# Tuning an antibody Fv against a Myb-like domain-containing protein

The target is a Myb-like domain-containing protein from Aphanomyces astaci, possibly a single domain of it: MATPTKRRNFTEEEDIMLLQQVTLEMPFQARRGQVMERWAEVASGLNTADEFRRTDIDAKKACNHFILLLDAHRKDNN

The starting Fv, with heavy (HC) and light (LC) chains each numbered sequentially: VH: EVQLVESGGGLVQPGGSLRLSCAASGFTISYIEMHWVRQAPGKGLEWVAGIDTRDDDTYYADSVKGRFTISADTSKNTAYLQMNSLRAEDTAVYYCARDDRNTPPYDFYWGQGTLVTVSS VL: DIQMTQSPSSLSASVGDRVTITCRASQDIDLLLAWYQQKPGKAPKLLISWARILQSGVPSRFSGSGSGTDFTLTISSLQPEDFATYYCQQRFGTTLTFGQGTKVEIK

This is the structural model for those sequences.
């Protein structure tokens, strides 16, 4: 049985950096068919920031985590 | 209130042409996508065409490329589907839809549809 | 084009049942999937966007899960108003293809 790849949760500071990078790159304004390419730019910006200190973020992880944060926020606001 | 009202459907012979209109109210169609989706009687949904009103970039299903043209007139707040060289298999209810991708979770908001019948 | 295959094509269920509908994409589409409900003679209605985000006004008994190629819509306790046809739609490509639909019928 294969062991899952090691993974850690985003810290509150990493969440803020993700939200800042999303605001900078605006991935939801990408042209049709290029949304995940814009999320790759979000991930690249995070991976090159010294303060972020993670090297395991790609477009999919950045997008997935942002959607998780957005869904949690919507439930709070009802 | 957001509304989309399709019009222009009707009976047409094979090889004929028809232009559908989708009048939007309660929002402007600037800086969004407008789409057409059809549903043949008793069948599932088939996406037909889309337009990004930011730059009028257009996208088509293979089944309609070269025959159908989607357009938008932001001054009239209306999207259009020009259908040429119509075939019996184009018979369907045609829905227009708005897609506001600026903020999740907005995906398609649908009109009520207009019927196109292509028959001899 | 990205093909979307729904399973099952139809099912029969009773009020109160847990219903699970699956959707498989022919390639990885990340989270770019929506679920719609359609009743006869009506336009489709958006239920879930981005595979898991419930639309405002949609009952909490609906939920979505999955990413990549395999996605699931779940109705935790089926209600009379839930008898309808359900469609998934991929939103990854430049074309926005739908699954063939799943008809949920009264048992």
């Amino acid at each position: 049985m294969a062991t899952p790849t090691k993974r850690r949760n985003f810290t509150e500071e990493e969440d803020i950096m993700l939200l800042q990078q999303v605001t900078l790159e605006m991935p939801f304004q990408a042209r049709r068919g290029q949304v995940m390419e814009r999320w790759a730019e979000v991930a690249s910006g995070l991976n090159t920031a010294d303060e972020f200190r993670r090297t395991d973020i790609d477009a999919k992880k950045a997008c997935n985590h942002f959607i998780l944060l957005l869904d949690a926020h919507r439930k709070d606001n009802n | 209130e957001v509304q989309l009202v399709e019009s222009g459907g009707g009976l047409v012979q094979p090889g004929g042409s028809l232009r559908l209109s989708c009048a939007a109210s309660g929002f402007t169609i600037s800086y969004i996508e407008m789409h057409w989706v059809r549903q043949a009687p008793g069948k599932g949904l088939e996406w037909v065409a889309g337009i990004d009103t930011r730059d009028d970039d257009t996208y088509y299903a293979d089944s309609v490329k070269g025959r159908f043209t989607i357009s938008a007139d932001t001054s009239k707040n209306t999207a259009y589907l020009q259908m040429n060289s119509l075939r019996a298999e184009d018979t369907a209810v045609y829905y227009c839809a708005r897609d506001d991708r600026n903020t999740p979770p907005y995906d398609f908001y649908w009109g009520q549809g207009t019927l196109v019948t292509v028959s001899s | 084009d990205i093909q979307m295959t729904q399973s099952p094509s139809s099912l029969s269920a009773s009020v109160g049942d847990r219903v699970t509908i699956t959707c498989r994409a022919s390639q990885d589409i990340d989270l770019l999937l929506a679920w719609y409900q359609q009743k006869p003679g009506k336009a489709p209605k958006l239920l879930i966007s981005w595979a898991r985000i419930l639309q405002s006004g949609v009952p909490s008994r609906f939920s979505g899960s999955g990413s990549g190629t395999d996605f699931t819509l779940t109705i935790s306790s089926l209600q009379p108003e839930d008898f309808a046809t359900y469609y998934c739609q991929q939103r990854f490509g430049t074309t926005l293809t739908f699954g063939q639909g799943t008809k949920v019928e009264i048992k």

Every structure and binding change described here is a computed prediction, not a measurement.

## Step 1: LC D30E/L96G

LC D30E/L96G is predicted to weaken binding greatly. In the starting design, LC Asp30 rests against target Met36 and forms a salt bridge with target Lys60, while LC Leu96 lies against target Arg32. Glutamate keeps the charge but reaches one carbon further, and glycine removes a side chain altogether. The variant cannot be placed reliably on the target, so its contacts are unknown. The starting design stays.

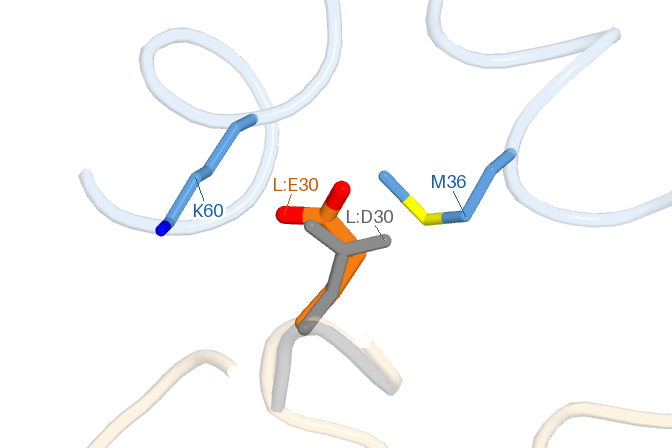
LC D30E beside target Met36 and Lys60, with the old side chain in gray, the new one in orange and target residues in blue. The close-ups each come from a single predicted structure, whose polar contacts are dashed; some don't hold up in repeat predictions, and the text doesn't count them.

## Step 2: HC R101T

HC R101T is predicted to be helpful. Arg101, in CDR-H3, hydrogen bonds to the backbone of target Ala30, but also brings a positive charge close to target Arg32. The small, neutral threonine bonds to the backbone of target Phe28 instead. Easing repulsion while keeping a polar contact is a plausible reason for the gain. This becomes the best design so far.

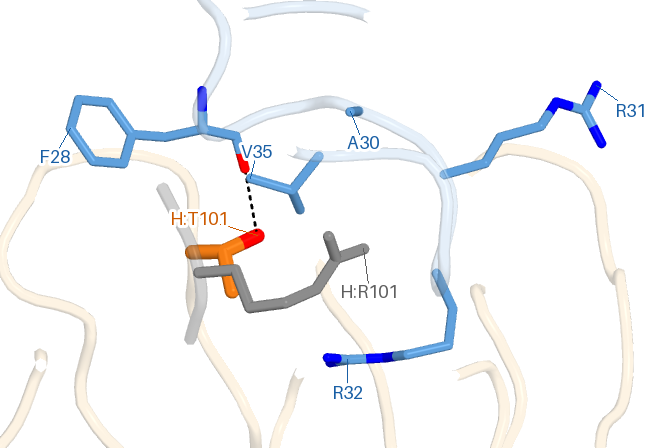
HC R101T with target Phe28, Ala30, Arg31, Arg32 and Val35.

## Step 3: LC R91K/T94L

Binding is predicted to weaken with LC R91K/T94L. Lysine keeps the hydrogen bond from this position's backbone to target Arg32 and avoids the close approach of like charges. Leucine leans on the same arginine, as threonine did. These local contacts do not explain the decline, although HC Asn102 loses its hydrogen bond to target Gln29 elsewhere. Neither mutation is kept.

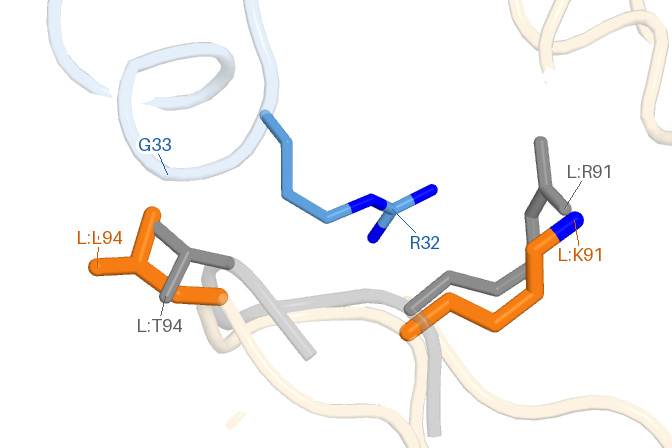
LC R91K/T94L near target Arg32 and Gly33.

## Step 4: HC T101W and LC D30V

Combining HC T101W with LC D30V is predicted to be very harmful. Tryptophan puts a bulky ring where HC Thr101 bonds to the backbone of target Phe28, and valine removes the charge that pairs with target Lys60. Crowding or lost polar contacts could be responsible, but there is no trustworthy model of the complex to check. The pair is dropped.

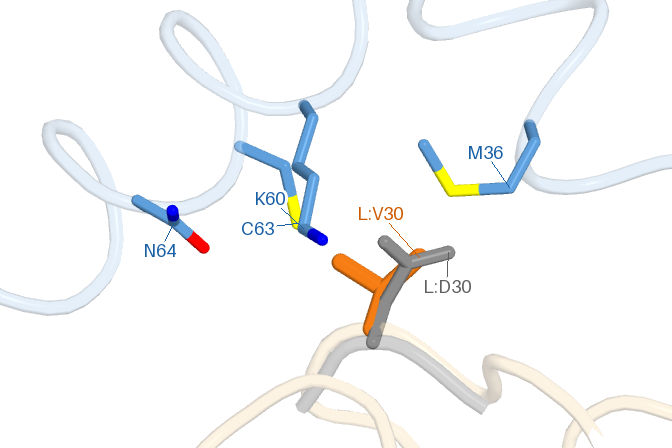
LC D30V with target Met36, Lys60, Cys63 and Asn64.

## Step 5: HC E33R and LC L31Y

HC E33R with LC L31Y is predicted to weaken binding sharply. HC Glu33 forms a salt bridge with target Arg32, and LC Leu31 fits against Asn64 and Ile67 on a target helix. Reversing the charge could turn attraction into repulsion, and tyrosine may be too large for its site. Both ideas remain inferences, since the variant's position on the target is uncertain. It is discarded.

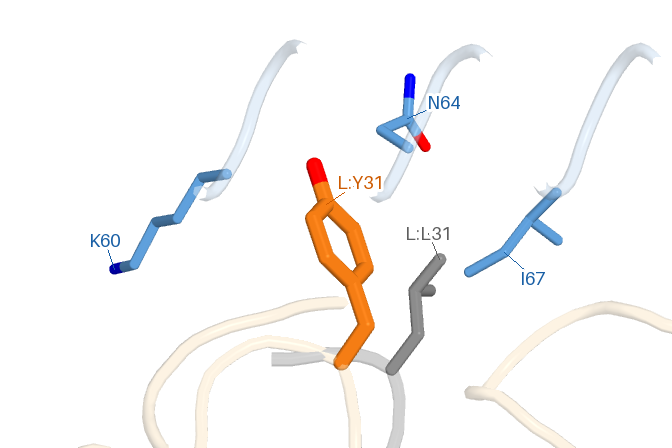
LC L31Y beside target Lys60, Asn64 and Ile67.

## Step 6: LC R52T/L54I

The CDR-L2 pair LC R52T/L54I is predicted to be strongly harmful. The long LC Arg52 side chain lies against target Ile67, whereas threonine makes no lasting contact. LC Leu54 only grazes target Arg74, and isoleucine gains a hydrogen bond to it through its own backbone. Meanwhile LC Ile53 loses contact with target Leu70, and HC Thr101 loses its bond to target Phe28. Reduced packing along the helix may outweigh the new bond, and the pair is set aside.

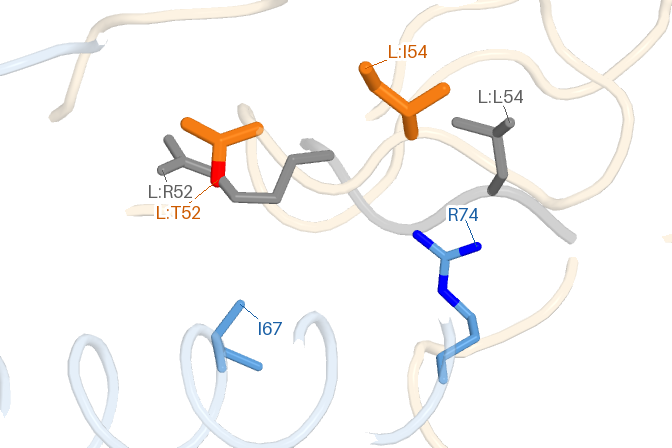
LC R52T/L54I with target Ile67 and Arg74.

## Step 7: LC R91H/G93R

With LC R91H/G93R, binding is predicted to weaken greatly. The backbone of LC Arg91 bonds to target Arg32, and LC Gly93 lightly brushes target Arg32 and Gly33. An arginine in place of that glycine adds bulk and positive charge beside an already positive loop, which may be unfavorable. No dependable bound structure emerges, and the histidine's role cannot be separated out. Both mutations are left behind.

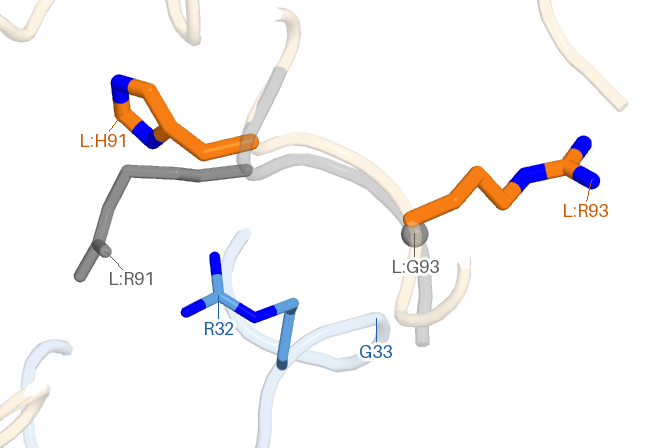
LC R91H/G93R near target Arg32 and Gly33.

## Step 8: HC R54T and LC D30E

HC R54T together with LC D30E is predicted to be very harmful. HC Arg54 hydrogen bonds to the backbone of target Gln29, a distance that threonine may not span. Glutamate again lengthens the acidic side chain beside target Met36 and Lys60. How this variant would sit on the target is unclear, so neither mutation can be singled out. The best design so far still carries only HC R101T.

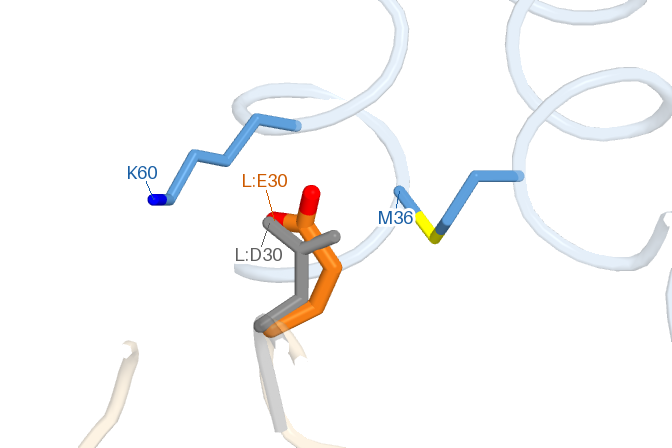
LC D30E beside target Met36 and Lys60, with the variant overlaid on the earlier design's pose.

## Step 9: HC N102M

HC N102M is predicted to be harmless, leaving binding about the same. HC Asn102 hydrogen bonds to target Gln29, while methionine lies against that residue and bonds to it through the binder's backbone. HC Thr101 also loses its bond to target Phe28, which suggests that this bond is dispensable or compensated for. With no advantage, the mutation is not adopted.

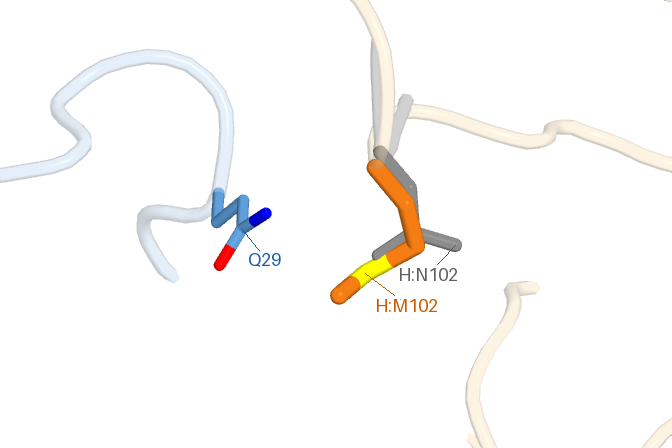
HC N102M next to target Gln29.

## Step 10: LC D30E/L32H

LC D30E/L32H is predicted to weaken binding severely. LC Leu32 covers the hydrophobic target residues Val35 and Met36, which probably suit a polar histidine less well, though the variant yields no reliable complex. All three variants with glutamate replacing LC Asp30, the partner of target Lys60, have now fared badly. That casts suspicion on it, but each also carries a second mutation. This pair is rejected.

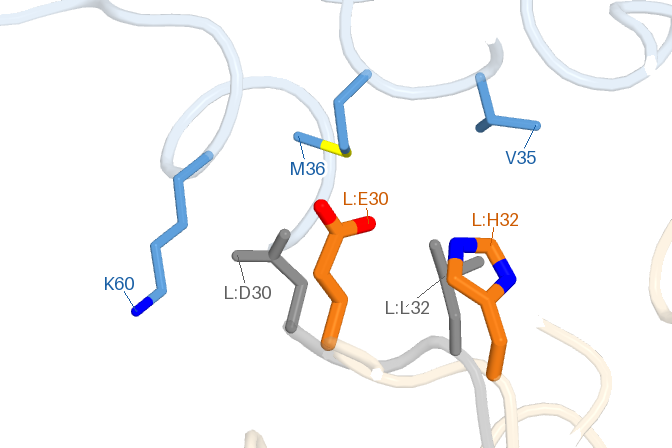
LC D30E/L32H with target Val35, Met36 and Lys60.

## Step 11: LC D30N/F92L

LC D30N/F92L is predicted to strengthen binding. Asparagine, about the size of aspartate but neutral, stays against target Met36 and exchanges the salt bridge to target Lys60 for a hydrogen bond to target Asn64. LC Leu92, like the phenylalanine before it, only skims target Gly33 and Met36. Elsewhere, HC Asn102 loses a hydrogen bond to target Gln29.

The amide may suit this site better than a charge, but the leucine could also contribute. Both mutations join HC R101T in the best design so far.

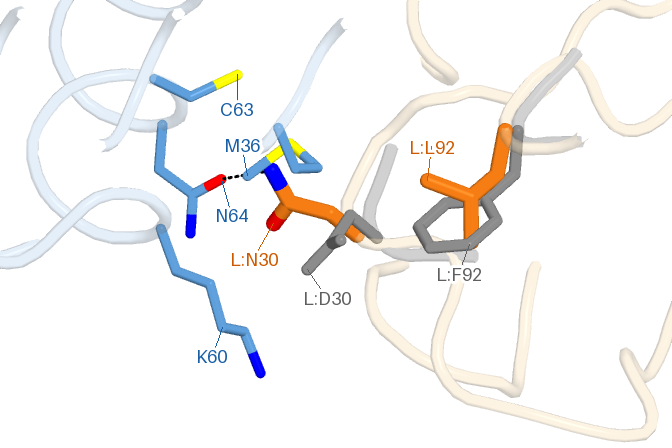
LC D30N/F92L with target Met36, Lys60, Cys63 and Asn64.

## Step 12: HC N102K

Binding is predicted to be essentially unchanged by HC N102K. At this stage HC Asn102 bonds to target Gln29 through its own backbone, and lysine does the same. A main-chain contact can survive a change of side chain, which probably explains the tolerance. Asparagine is retained.

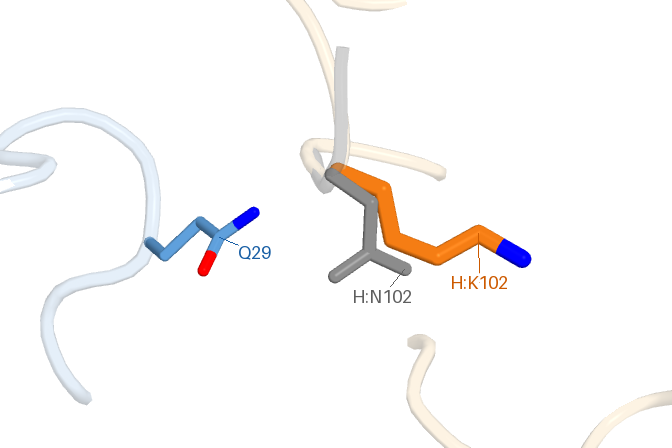
HC N102K next to target Gln29.

## Step 13: HC T103D/P105Y

The CDR-H3 pair HC T103D/P105Y is predicted to be helpful. Tyrosine preserves the proline's packing against target Leu70 and Arg74 and adds a hydrogen bond to target His73. HC Thr103 has no persistent contact, and aspartate there just reaches target Phe28. HC Asn102 also regains the bond to target Gln29 that it lost earlier.

A ring that packs while offering a polar group is an appealing explanation, although tyrosine is not tested alone. Both mutations are carried forward.

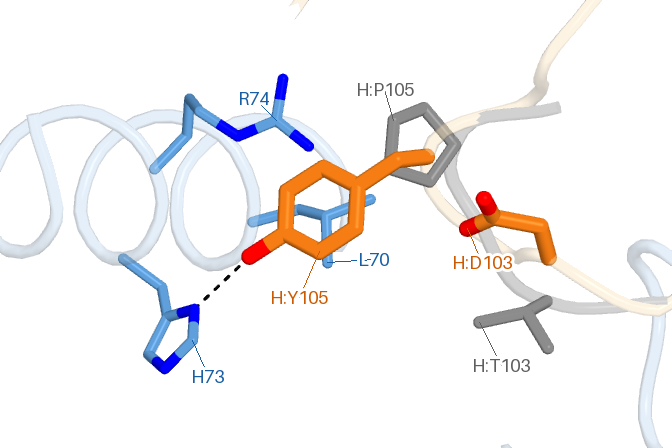
HC T103D/P105Y with target Leu70, His73 and Arg74.

## Step 14: HC D99R

HC D99R is predicted to be harmless, with no clear change in binding. The salt bridge from HC Asp99 to target Arg32 gives way to two neighboring positive charges, but the new arginine bonds to the backbone of target Phe28. In addition, HC Asp107 gains a salt bridge with target Arg74, the LC Gly93 backbone bonds to target Arg32, and the charge of LC Arg91 is no longer close to that residue. These shifts may offset the loss. Aspartate stays.

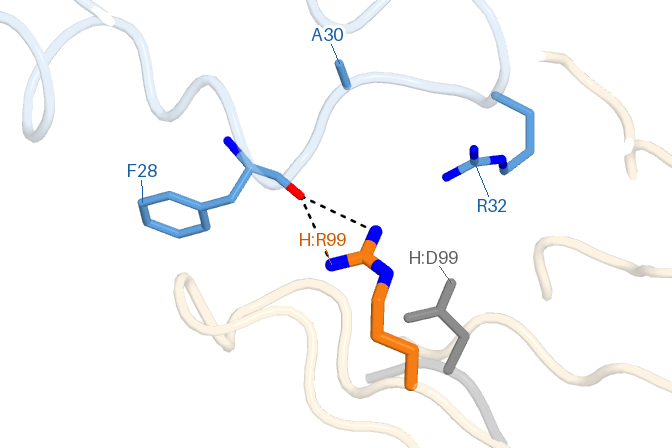
HC D99R with target Phe28, Ala30 and Arg32.

## Step 15: HC N102P and LC G93S

HC N102P plus LC G93S is predicted to be highly harmful. Proline gives up the hydrogen bond to target Gln29 and settles against target Phe28 and Val35, while serine, like glycine, hardly meets the target. HC Glu33 and LC Trp50 gain packing, but three HC contacts disappear: Arg54 with target Gln29, Tyr59 with target Arg32, and Pro104 with target Phe66.

Unlike methionine and lysine, proline restricts the backbone and lacks an amide hydrogen, so it may reshape the loop. Serine could share the blame, and neither is kept.

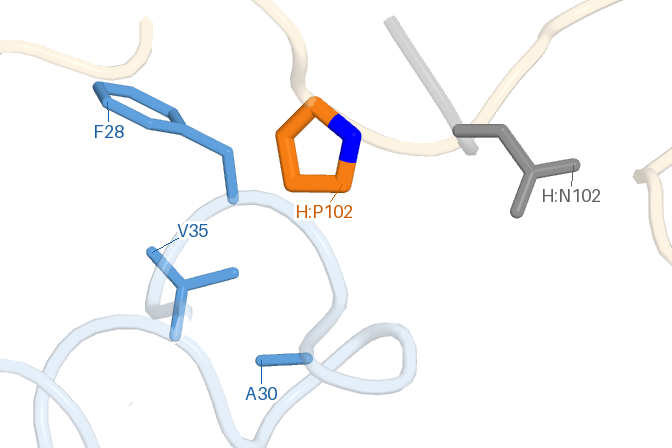
HC N102P with target Phe28, Ala30 and Val35, the earlier binder overlaid on the new pose.

## Step 16: HC Y105D and LC L31I

Pairing HC Y105D with LC L31I is predicted to weaken binding greatly. Aspartate still touches target Leu70 and Arg74 and forms a salt bridge with the latter, but loses the bond to target His73. Isoleucine keeps the contacts with target Asn64 and Ile67 and adds target Cys63. Further contacts appear elsewhere, so the contacts explain this result poorly. Losing the aromatic ring or partly burying a charge may be costly. The variant is dropped.

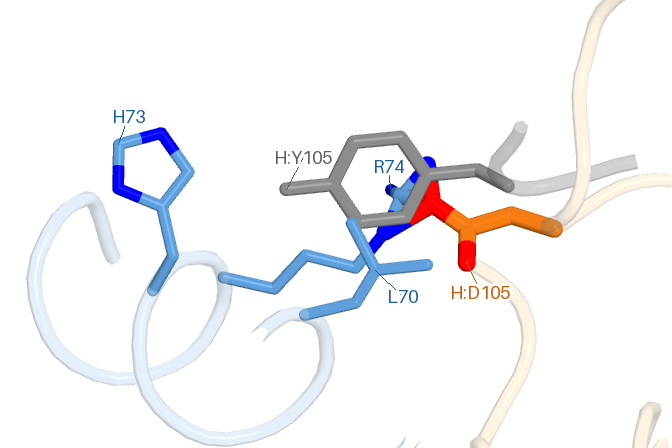
HC Y105D with target Leu70, His73 and Arg74.

## Step 17: HC D52Y/Y59W

HC D52Y/Y59W is predicted to be harmful. HC Asp52 forms a salt bridge with target Arg31, whereas tyrosine finds no stable partner. Tryptophan rests on target Arg32 as HC Tyr59 did, and HC Arg54 loses its bond to the backbone of target Gln29. The missing polar contacts are a likely cause, and the best design so far is unchanged.

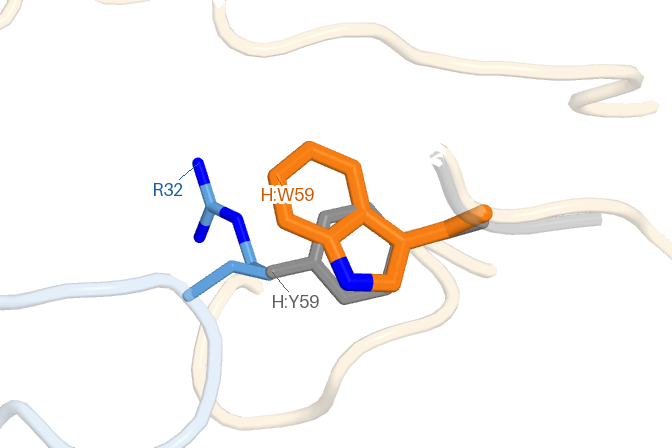
HC Y59W beside target Arg32.

## What this target wants from a binder

The best design overall carries HC R101T/T103D/P105Y and LC D30N/F92L. It is predicted to bind far better than the starting Fv, with moderate confidence in the modelled interface.

Its sequence: VH: EVQLVESGGGLVQPGGSLRLSCAASGFTISYIEMHWVRQAPGKGLEWVAGIDTRDDDTYYADSVKGRFTISADTSKNTAYLQMNSLRAEDTAVYYCARDDTNDPYYDFYWGQGTLVTVSS VL: DIQMTQSPSSLSASVGDRVTITCRASQDINLLLAWYQQKPGKAPKLLISWARILQSGVPSRFSGSGSGTDFTLTISSLQPEDFATYYCQQRLGTTLTFGQGTKVEIK

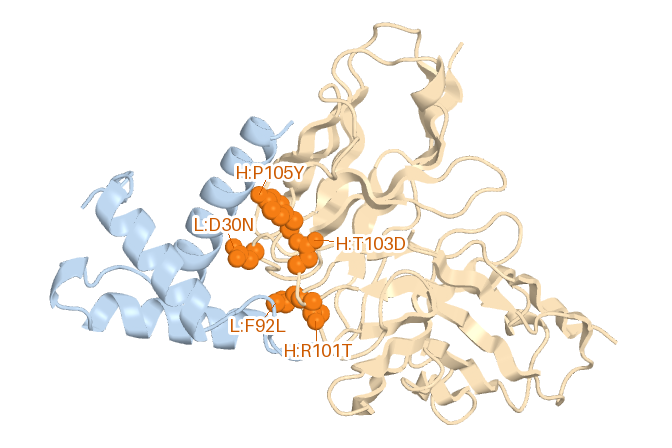
The whole final complex, with the target in pale blue, the binder in pale orange and side chains that differ from the start as orange spheres.

Around the target's positive loop, the predictions favor a largely acidic surface. HC Asp52 and Asp55 pair with target Arg31, and HC Glu33 and Asp99 with target Arg32, which HC Tyr59 and LC Thr94 also flank. Small, neutral threonine is preferred to arginine at HC 101, the only gain traced to a single mutation. Adding positive charge near this loop brings no predicted benefit, although HC 99 and 102 tolerate it.

Along the target's helices, the favored design relies on hydrophobic packing. LC Leu32 covers target Val35 and Met36, while LC Leu31, Trp50, Arg52 and Ile53 gather around target Ile67. Polar contacts border this patch: LC Asp28 with target Lys60, a short amide at LC 30 with target Asn64, and a tyrosine at HC 105 with target His73.

The predictions argue against glutamate or valine at LC 30, replacing the leucines at LC 31 and 32, shortening LC Arg52 or HC Arg54, and enlarging LC Gly93. They also disfavor losing the acids at HC 33 and 52, and placing tryptophan at HC 101, proline at HC 102 or aspartate at HC 105. Each of these cautions comes from a double mutation, so it marks a risk whose individual cost is unknown.